A histidine in a short loop, with arginines and lysines on the helices around it, marks this site on the small ribosomal subunit protein bS20 from Chloroflexota. All the structures and outcomes described here are predicted by a model, and none comes from an experiment.

The target sequence is: MRKEGSLPKTKSVHGAARSAEKKRMRNRSVRSAIKTYITKTDNLIGAKEWGLAQETALATVSRIDRAVSKGIIHRNKAARLKSQLMKKLNQALPERSGG

The starting design, a 66-residue minibinder, is: MDAALDLIERLIEEVPDPAQAEALNKIRTGAKLEDEDEDDIMQAIDQLPDSPERKQLDKAVRKLFQ

In silico complex, binder last:
């Protein structure tokens, strides 16, 4: 009677694995959304929608910073992404202001 | 043997996240790196104890994703 149970794995074991998978999918979704916002900013710059491009760029920076705080995006990658985004925006804006 | 490759091979064996191990293996094999690999690789490097070799590896990886 010492042999216990080859009881089925508990719900808490299955719940933990499912919870970890949901976290991975949410993190991947956050990274994908940031890539989409960067592309949206690039498209707005190409369309010469300066106000919307600036607004979208600032919102993108805010999303990147929150992703770093949550450990979803590495701080070094975030610094590079923000620098490249603002560089693109600043290069486009001076051309418009010259007119 | 390159000290950076030794660290990468050690990390591949030690990291619990299979996505991190897969991304590191792309460096070792010369496979194409994708945007998500940057996060996985840098997070894996952060798991190493501080050392001159870790600092050199971090610098080299940052150049890969410039």
């Amino acid at each position: 009677m010492r042999k216990e149970g080859s009881l089925p794995k508990t719900k808490s074991v299955h719940g933990a694995a499912r919870s970890a998978e949901k976290k991975r999918m949410r993190n991947r979704s956050v990274r994908s959304a940031i890539k989409t916002y960067i592309t949206k900013t690039d498209n707005l710059i190409g369309a010469k929608e300066w106000g919307l491009a600036q607004e979208t760029a600032l919102a993108t920076v805010s999303r990147i910073d929150r992703a770093v705080s949550k450990g979803i995006i590495h701080r070094n990658k975030a610094a590079r992404l923000k620098s490249q985004l603002m560089k693109k925006l600043n290069q486009a804006l001076p051309e418009r202001s010259g007119g | 043997m390159d000290a950076a490759l030794d660290l990468i091979e050690r990390l591949i064996e030690e990291v619990p996240d299979p996505a991190q191990a897969e991304a590191l293996n792309k460096i070792r094999t010369g496979a194409k790196l994708e945007d998500e690999d940057e996060d996985d690789i840098m997070q894996a490097i952060d798991q190493l104890p501080d050392s001159p070799e870790r600092k050199q590896l971090d610098k080299a990886v940052r150049k890969l994703f410039q």

That histidine is the target's His74, which follows Gly71, Ile72 and Ile73. The binder lays its acidic third helix across this loop and the nearby basic residues, while the region around the start of its second helix reaches the target's Arg24. Each mutant is made from the best design so far, the template, and compared with it.

The first mutant changes the binder's aspartate 40 to glutamine, in the third helix, where the aspartate only grazes the target's Arg31. The calculation has no real preference between the two. Gln40 grazes the same arginine, so apparently little is lost or gained.

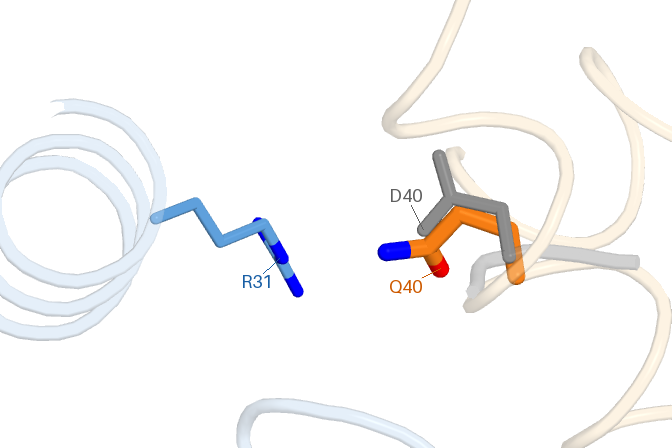
Aspartate 40 to glutamine beside Arg31, with the old side chain in gray, the new one in orange and the target in blue. In every panel, a dashed line is a polar contact in that particular model; the discussion ignores those that don't recur across predictions.

In the fourth helix, the next swap takes arginine 62 to asparagine, replacing a side chain that rests against the target's Asn76. The mutant comes out about level with the template, which stays. The shorter Asn62 hardly reaches Asn76, suggesting that this packing contributes little.

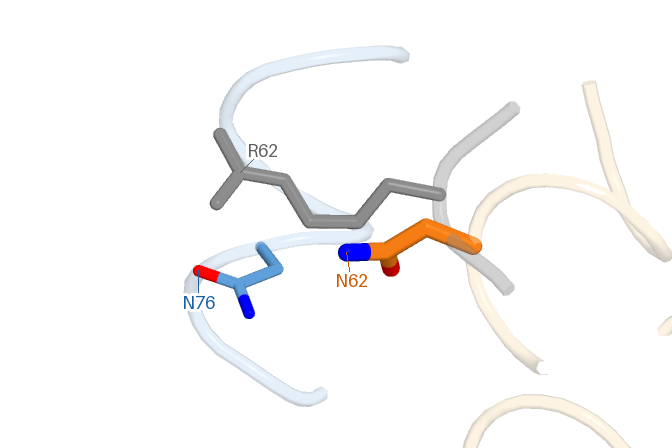
Arginine 62 to asparagine, next to the target's Asn76.

Changing glutamate 38 to tyrosine replaces a third-helix acid that lies against the target's Lys77 and forms a salt bridge with its Arg80. The calculation strongly disfavors it. The binder can no longer be placed with confidence, plausibly because a bulky neutral ring cannot stand in for a carboxylate between basic side chains.

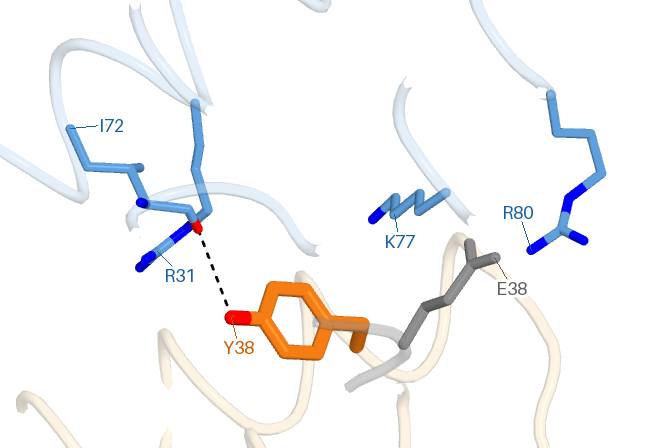
Glutamate 38 to tyrosine, with the target's Arg31, Ile72, Lys77 and Arg80.

In the loop before the second helix, aspartate 17 to tyrosine exchanges the residue that pairs with the target's Arg24. This mutant is disfavored. It yields no reliable pose to inspect, but the loss of the charge pair is a reasonable explanation.

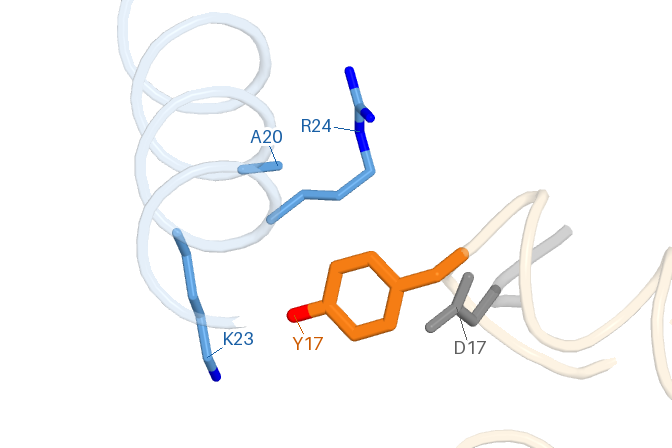
Aspartate 17 to tyrosine, near the target's Ala20, Lys23 and Arg24.

Aspartate 40 to glutamate adds a methylene to the acid at the edge of the target's Arg31. The calculation strongly favors the swap, and the mutant becomes the template. Glu40 makes a salt bridge with Arg31, and the binder's Asp39 gains packing against the target's Ile73. Since glutamine offers similar length to no effect, the gain probably needs both reach and charge.

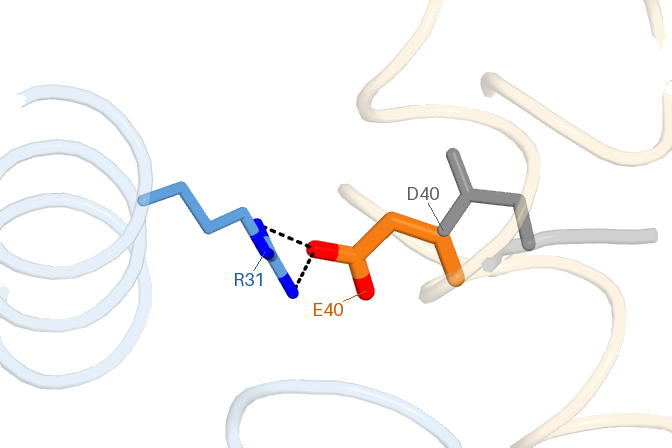
Aspartate 40 to glutamate, beside the target's Arg31.

Two swaps come together next, proline 18 to lysine and methionine 42 to lysine. Pro18, in the second helix, brushes the target's Ala20, while Met42, in the third, leans on its His74 and Asn76. The pair is heavily disfavored, and no dependable pose emerges. Adding positive charge against such a basic surface is the likely trouble, though neither lysine can be singled out.

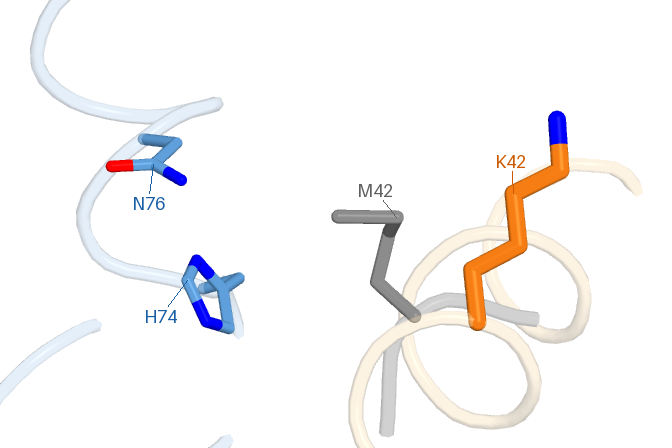
Methionine 42 to lysine, with the target's His74 and Asn76.

Glutamine 43 to aspartate alters a third-helix residue that hydrogen bonds to the backbone of the target's Gly71. The calculation disfavors this by a wide margin and cannot settle on a complex. The position faces loop backbone, where a short carboxylate, unable to donate a hydrogen bond, may shed water without finding a partner.

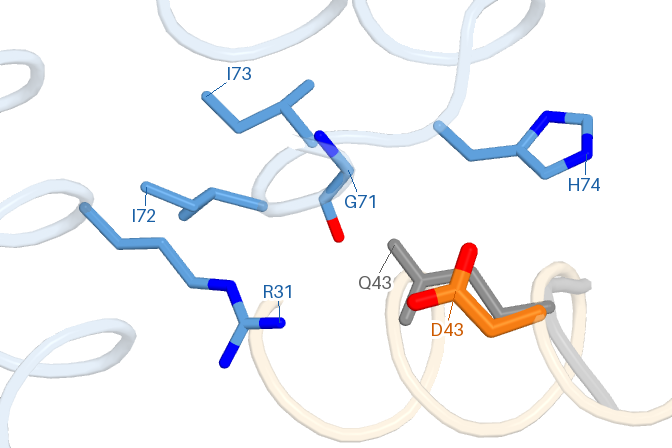
Glutamine 43 to aspartate, laid onto the earlier design's pose, with the target's Arg31 and Gly71 through His74.

The next mutant combines glutamate 40 to aspartate with methionine 42 to glycine. In the template, Glu40 bridges to the target's Arg31, and Met42 contacts its His74 and Asn76. The combination is favored, and both swaps carry forward. Asp40 has no stable contact, and the binder's Glu36 loses its salt bridge to the target's Arg28. However, the Gly42 backbone now hydrogen bonds to His74, and the binder's Asp58 to Asn76. With position 40 restored, glycine is the only difference from the starting design, so it accounts for the gain over that design. Removing the side chain may let the histidine approach the helix backbone.

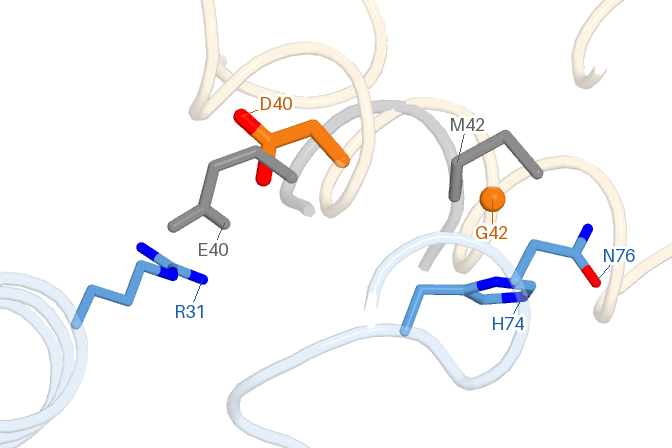
Methionine 42 to glycine and glutamate 40 to aspartate, with the target's Arg31, His74 and Asn76.

Aspartate 39 to tyrosine changes the middle of the third helix's binding face. The aspartate forms salt bridges with the target's Arg31 and Lys77, lies against its Ile73 and hydrogen bonds to the His74 backbone. The mutant is strongly disfavored, with no trustworthy placement. A large neutral ring presumably can neither fit this niche nor satisfy its charges.

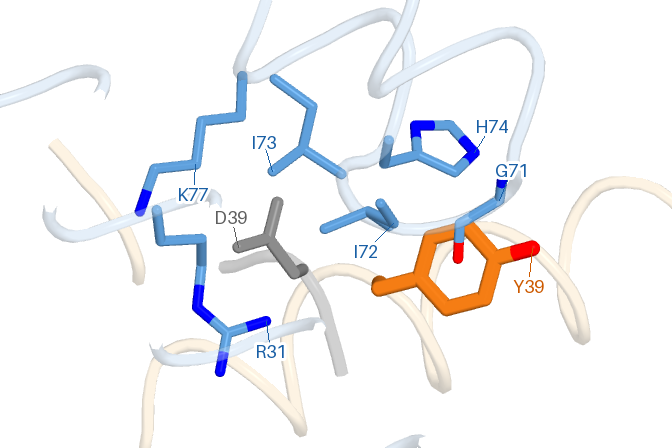
Aspartate 39 to tyrosine, among the target's Arg31, Lys77 and Gly71 through His74.

Glutamate 14 to isoleucine arrives with glycine 42 to leucine. Glu14, in the first helix, has no lasting contact with the target, whereas Gly42 bonds through its backbone to the target's His74. The calculation sharply disfavors the pair. Ile14 also stays out of contact, and Leu42 packs against His74 in place of the hydrogen bond. The binder's Asp39 leaves the target's Ile73, although its Asp35 gains bonds to the target's Lys77 and Arg80. Renewed bulk at 42 is the likelier cause, but an effect of Ile14 cannot be excluded.

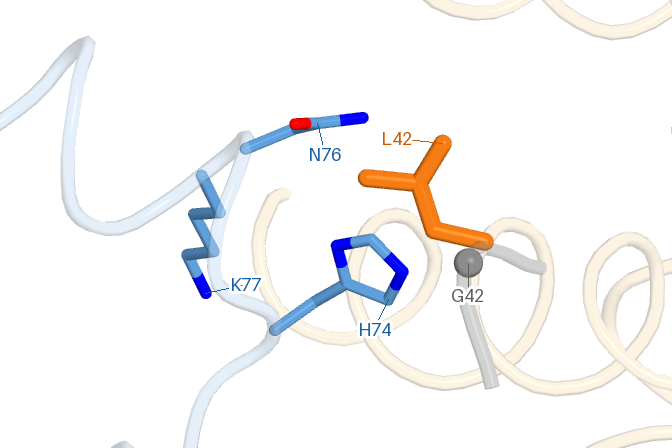
Glycine 42 to leucine, with the target's His74, Asn76 and Lys77.

Near the start of the third helix, glutamate 36 to phenylalanine replaces a residue that in this template only skims the target's Arg31. It is heavily disfavored, and the pose becomes uncertain. So faint a contact does not explain the result, though the acid may matter through its broader attraction to the surrounding basic residues.

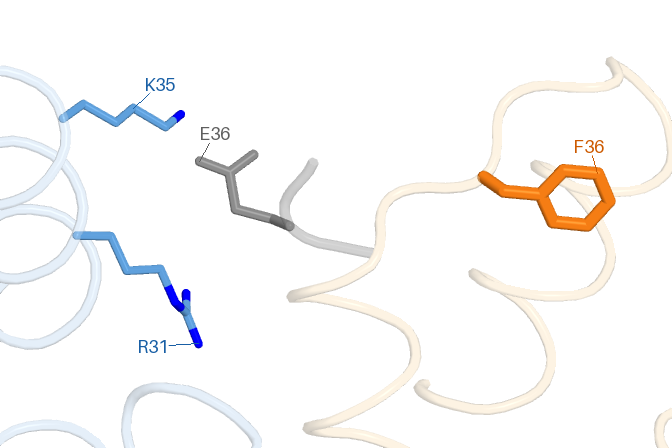
Glutamate 36 to phenylalanine, laid onto the earlier design's pose, near the target's Arg31 and Lys35.

Glutamine 43 to phenylalanine puts a ring where an amide hydrogen bonds to the target's Gly71 backbone. The calculation favors it, and Phe43 joins the template. The ring lies along the target's loop, touching Gly71, Ile72, Ile73 and His74. This broad packing seems to be worth more than the hydrogen bond, and a patch that prefers neutral side chains would also fit the aspartate result.

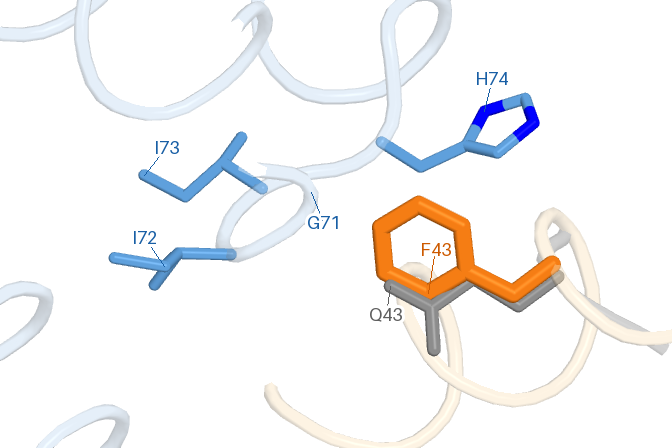
Glutamine 43 to phenylalanine, with the target's Gly71, Ile72, Ile73 and His74.

Another double mutant takes glutamate 36 to tryptophan and phenylalanine 43 to histidine. Glu36 is in glancing contact with the target's Arg31, and Phe43 covers the target's loop. Together the swaps are strongly disfavored, leaving no convincing pose. Either could be responsible, since an aromatic at 36 has already fared badly and histidine is smaller and more polar than phenylalanine.

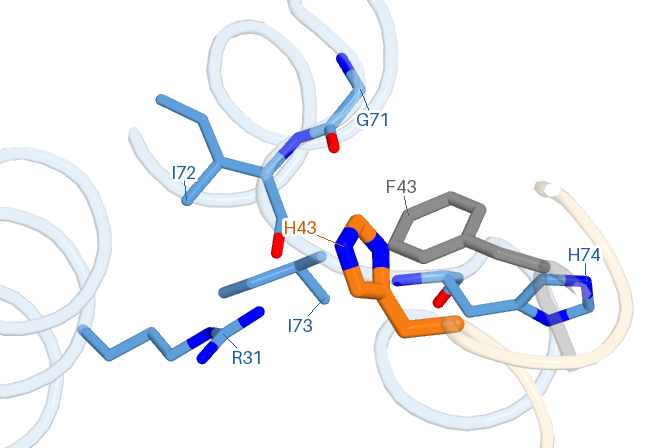
Phenylalanine 43 to histidine, laid onto the earlier design's pose, with the target's Arg31 and Gly71 through His74.

Glutamate 38 to aspartate shortens the acid that rests on the target's Lys77 and pairs with its Arg80. By a large margin, the calculation disfavors it. Asp38 keeps both interactions, so the contacts offer no explanation. Perhaps the shorter side chain maintains them only with poorer geometry, or aspartate's lower helix propensity is costly here.

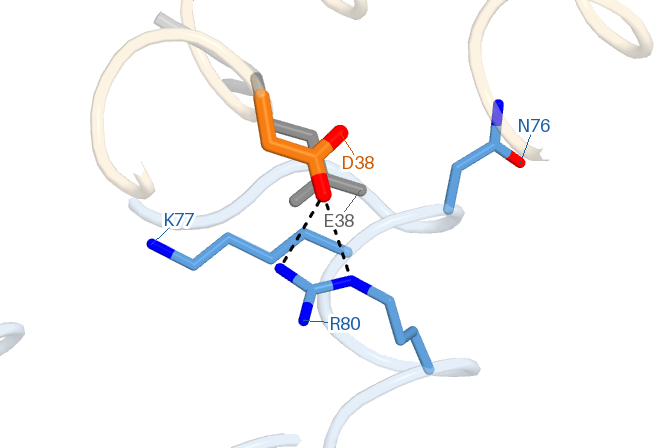
Glutamate 38 to aspartate, beside the target's Asn76, Lys77 and Arg80.

At the end of the fourth helix, phenylalanine 65 to tryptophan enlarges a residue whose backbone hydrogen bonds to the target's Arg80. The calculation is essentially indifferent, and Phe65 stays. Trp65 packs against Arg80 instead, and the binder's Asp46 picks up packing with the target's His74, in what looks like an even trade.

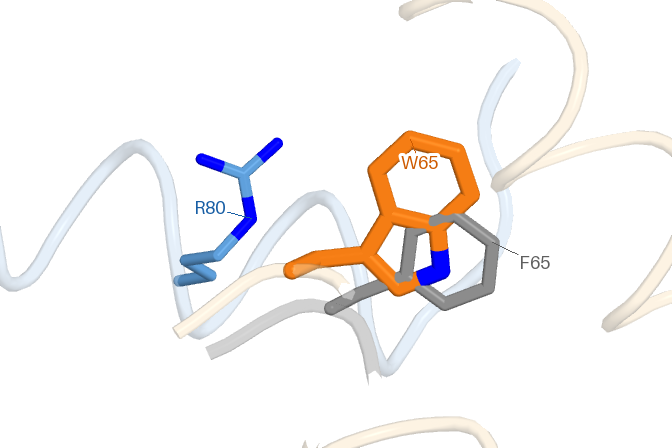
Phenylalanine 65 to tryptophan, next to the target's Arg80.

Aspartate 46 to tyrosine replaces a third-helix residue that hydrogen bonds to the target's His74 and forms a salt bridge with its Arg75. This swap is strongly disfavored. The binder has no confident placement, probably because tyrosine gives up the charge pair and is too large to reproduce the bond to the histidine.

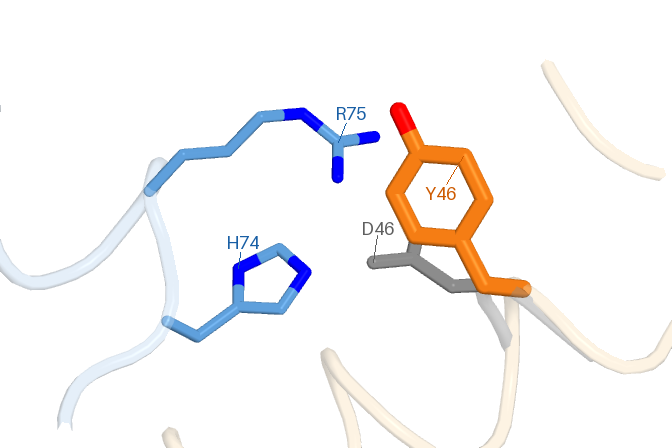
Aspartate 46 to tyrosine, laid onto the earlier design's pose, with the target's His74 and Arg75.

Aspartate 17 to glutamate is then paired with arginine 62 to asparagine. Asp17 bridges to the target's Arg24, and Arg62 sits against its Asn76. The calculation disfavors the mutant. Glu17 loses the bridge and merely brushes the target's Lys23, while Asn62 still contacts Asn76 and the binder's Asp35 gains a backbone hydrogen bond to the target's Lys77. Asn62 alone makes little difference in the starting design, so suspicion falls on the longer acid, though it is not tested separately.

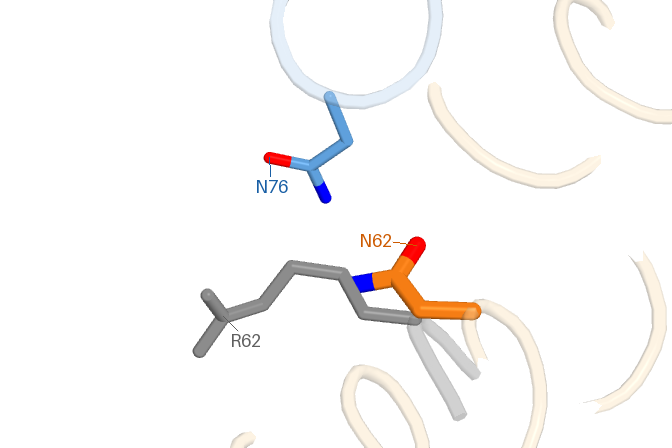
Arginine 62 to asparagine, shown with the target's Asn76.

Aspartate 17 to tyrosine returns on the current template, where the aspartate still pairs with the target's Arg24. Once more it is disfavored. This time there is a pose to examine, and Tyr17 makes no persistent contact, although the binder's Asp35 gains a salt bridge to the target's Lys35. The ring appears to give nothing in return for the lost charge pair.

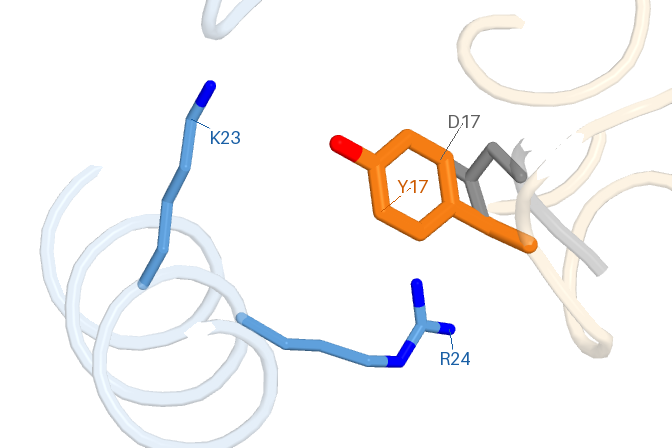
Aspartate 17 to tyrosine, with the target's Lys23 and Arg24.

In the second helix, alanine 19 to leucine extends a side chain that scarcely reaches the target's Arg24. The swap is favored by the calculation and is kept. Leu19 lies against the target's Lys23 and Arg24, and its neighbors in the binder gain contacts too: Asp17 pairs with Lys23, Glu22 pairs with Arg24, and Pro18 rests on the target's Ala20. Leucine probably uses the aliphatic stems of the basic side chains as a packing surface, steadying this end of the interface.

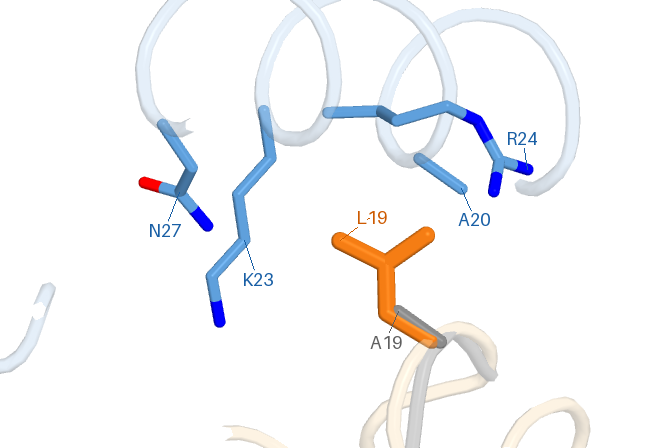
Alanine 19 to leucine, with the old binder laid onto the new pose, near the target's Ala20, Lys23, Arg24 and Asn27.

This mutant is the best design of the run, differing from the start by Leu19, Gly42 and Phe43. The calculation strongly favors it over the starting design and predicts its interface with confidence.

Its sequence is: MDAALDLIERLIEEVPDPLQAEALNKIRTGAKLEDEDEDDIGFAIDQLPDSPERKQLDKAVRKLFQ

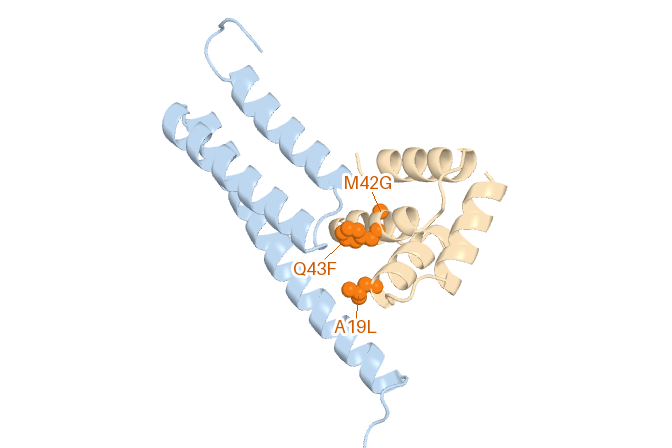
The whole final complex, with the target in pale blue, the binder in pale orange and the side chains that differ from the start as orange spheres.

Against this target, the predictions favor an acidic helix whose carboxylates meet particular partners. The binder's Asp39 sits between the target's Arg31 and Lys77, its Glu38 reaches Arg80, and its Asp46 engages His74 and Arg75. In the final model, the binder's Glu36 also pairs with the target's Arg28, and Asp35, which is never varied, with Lys35 and Lys77. Length matters as well as charge, with glutamate preferred at 38 and, less certainly, aspartate at 17, facing the target's Lys23 and Arg24. Position 40 is more forgiving: glutamate helps alongside Met42, but aspartate reaches Arg31 in the final complex.

Among these acids, the predictions favor a close fit from neutral residues: glycine at 42 to leave room for the target's His74, phenylalanine at 43 to cover the loop, and leucine at 19 to lie on Lys23 and Arg24. The single swaps tried at binder positions 62 and 65 matter little. What the predictions argue against is an aromatic ring in place of the acids at 17, 36, 38, 39 or 46, an aspartate at 43 and, judging from double mutants, added lysines facing the target or a return to bulk at 42.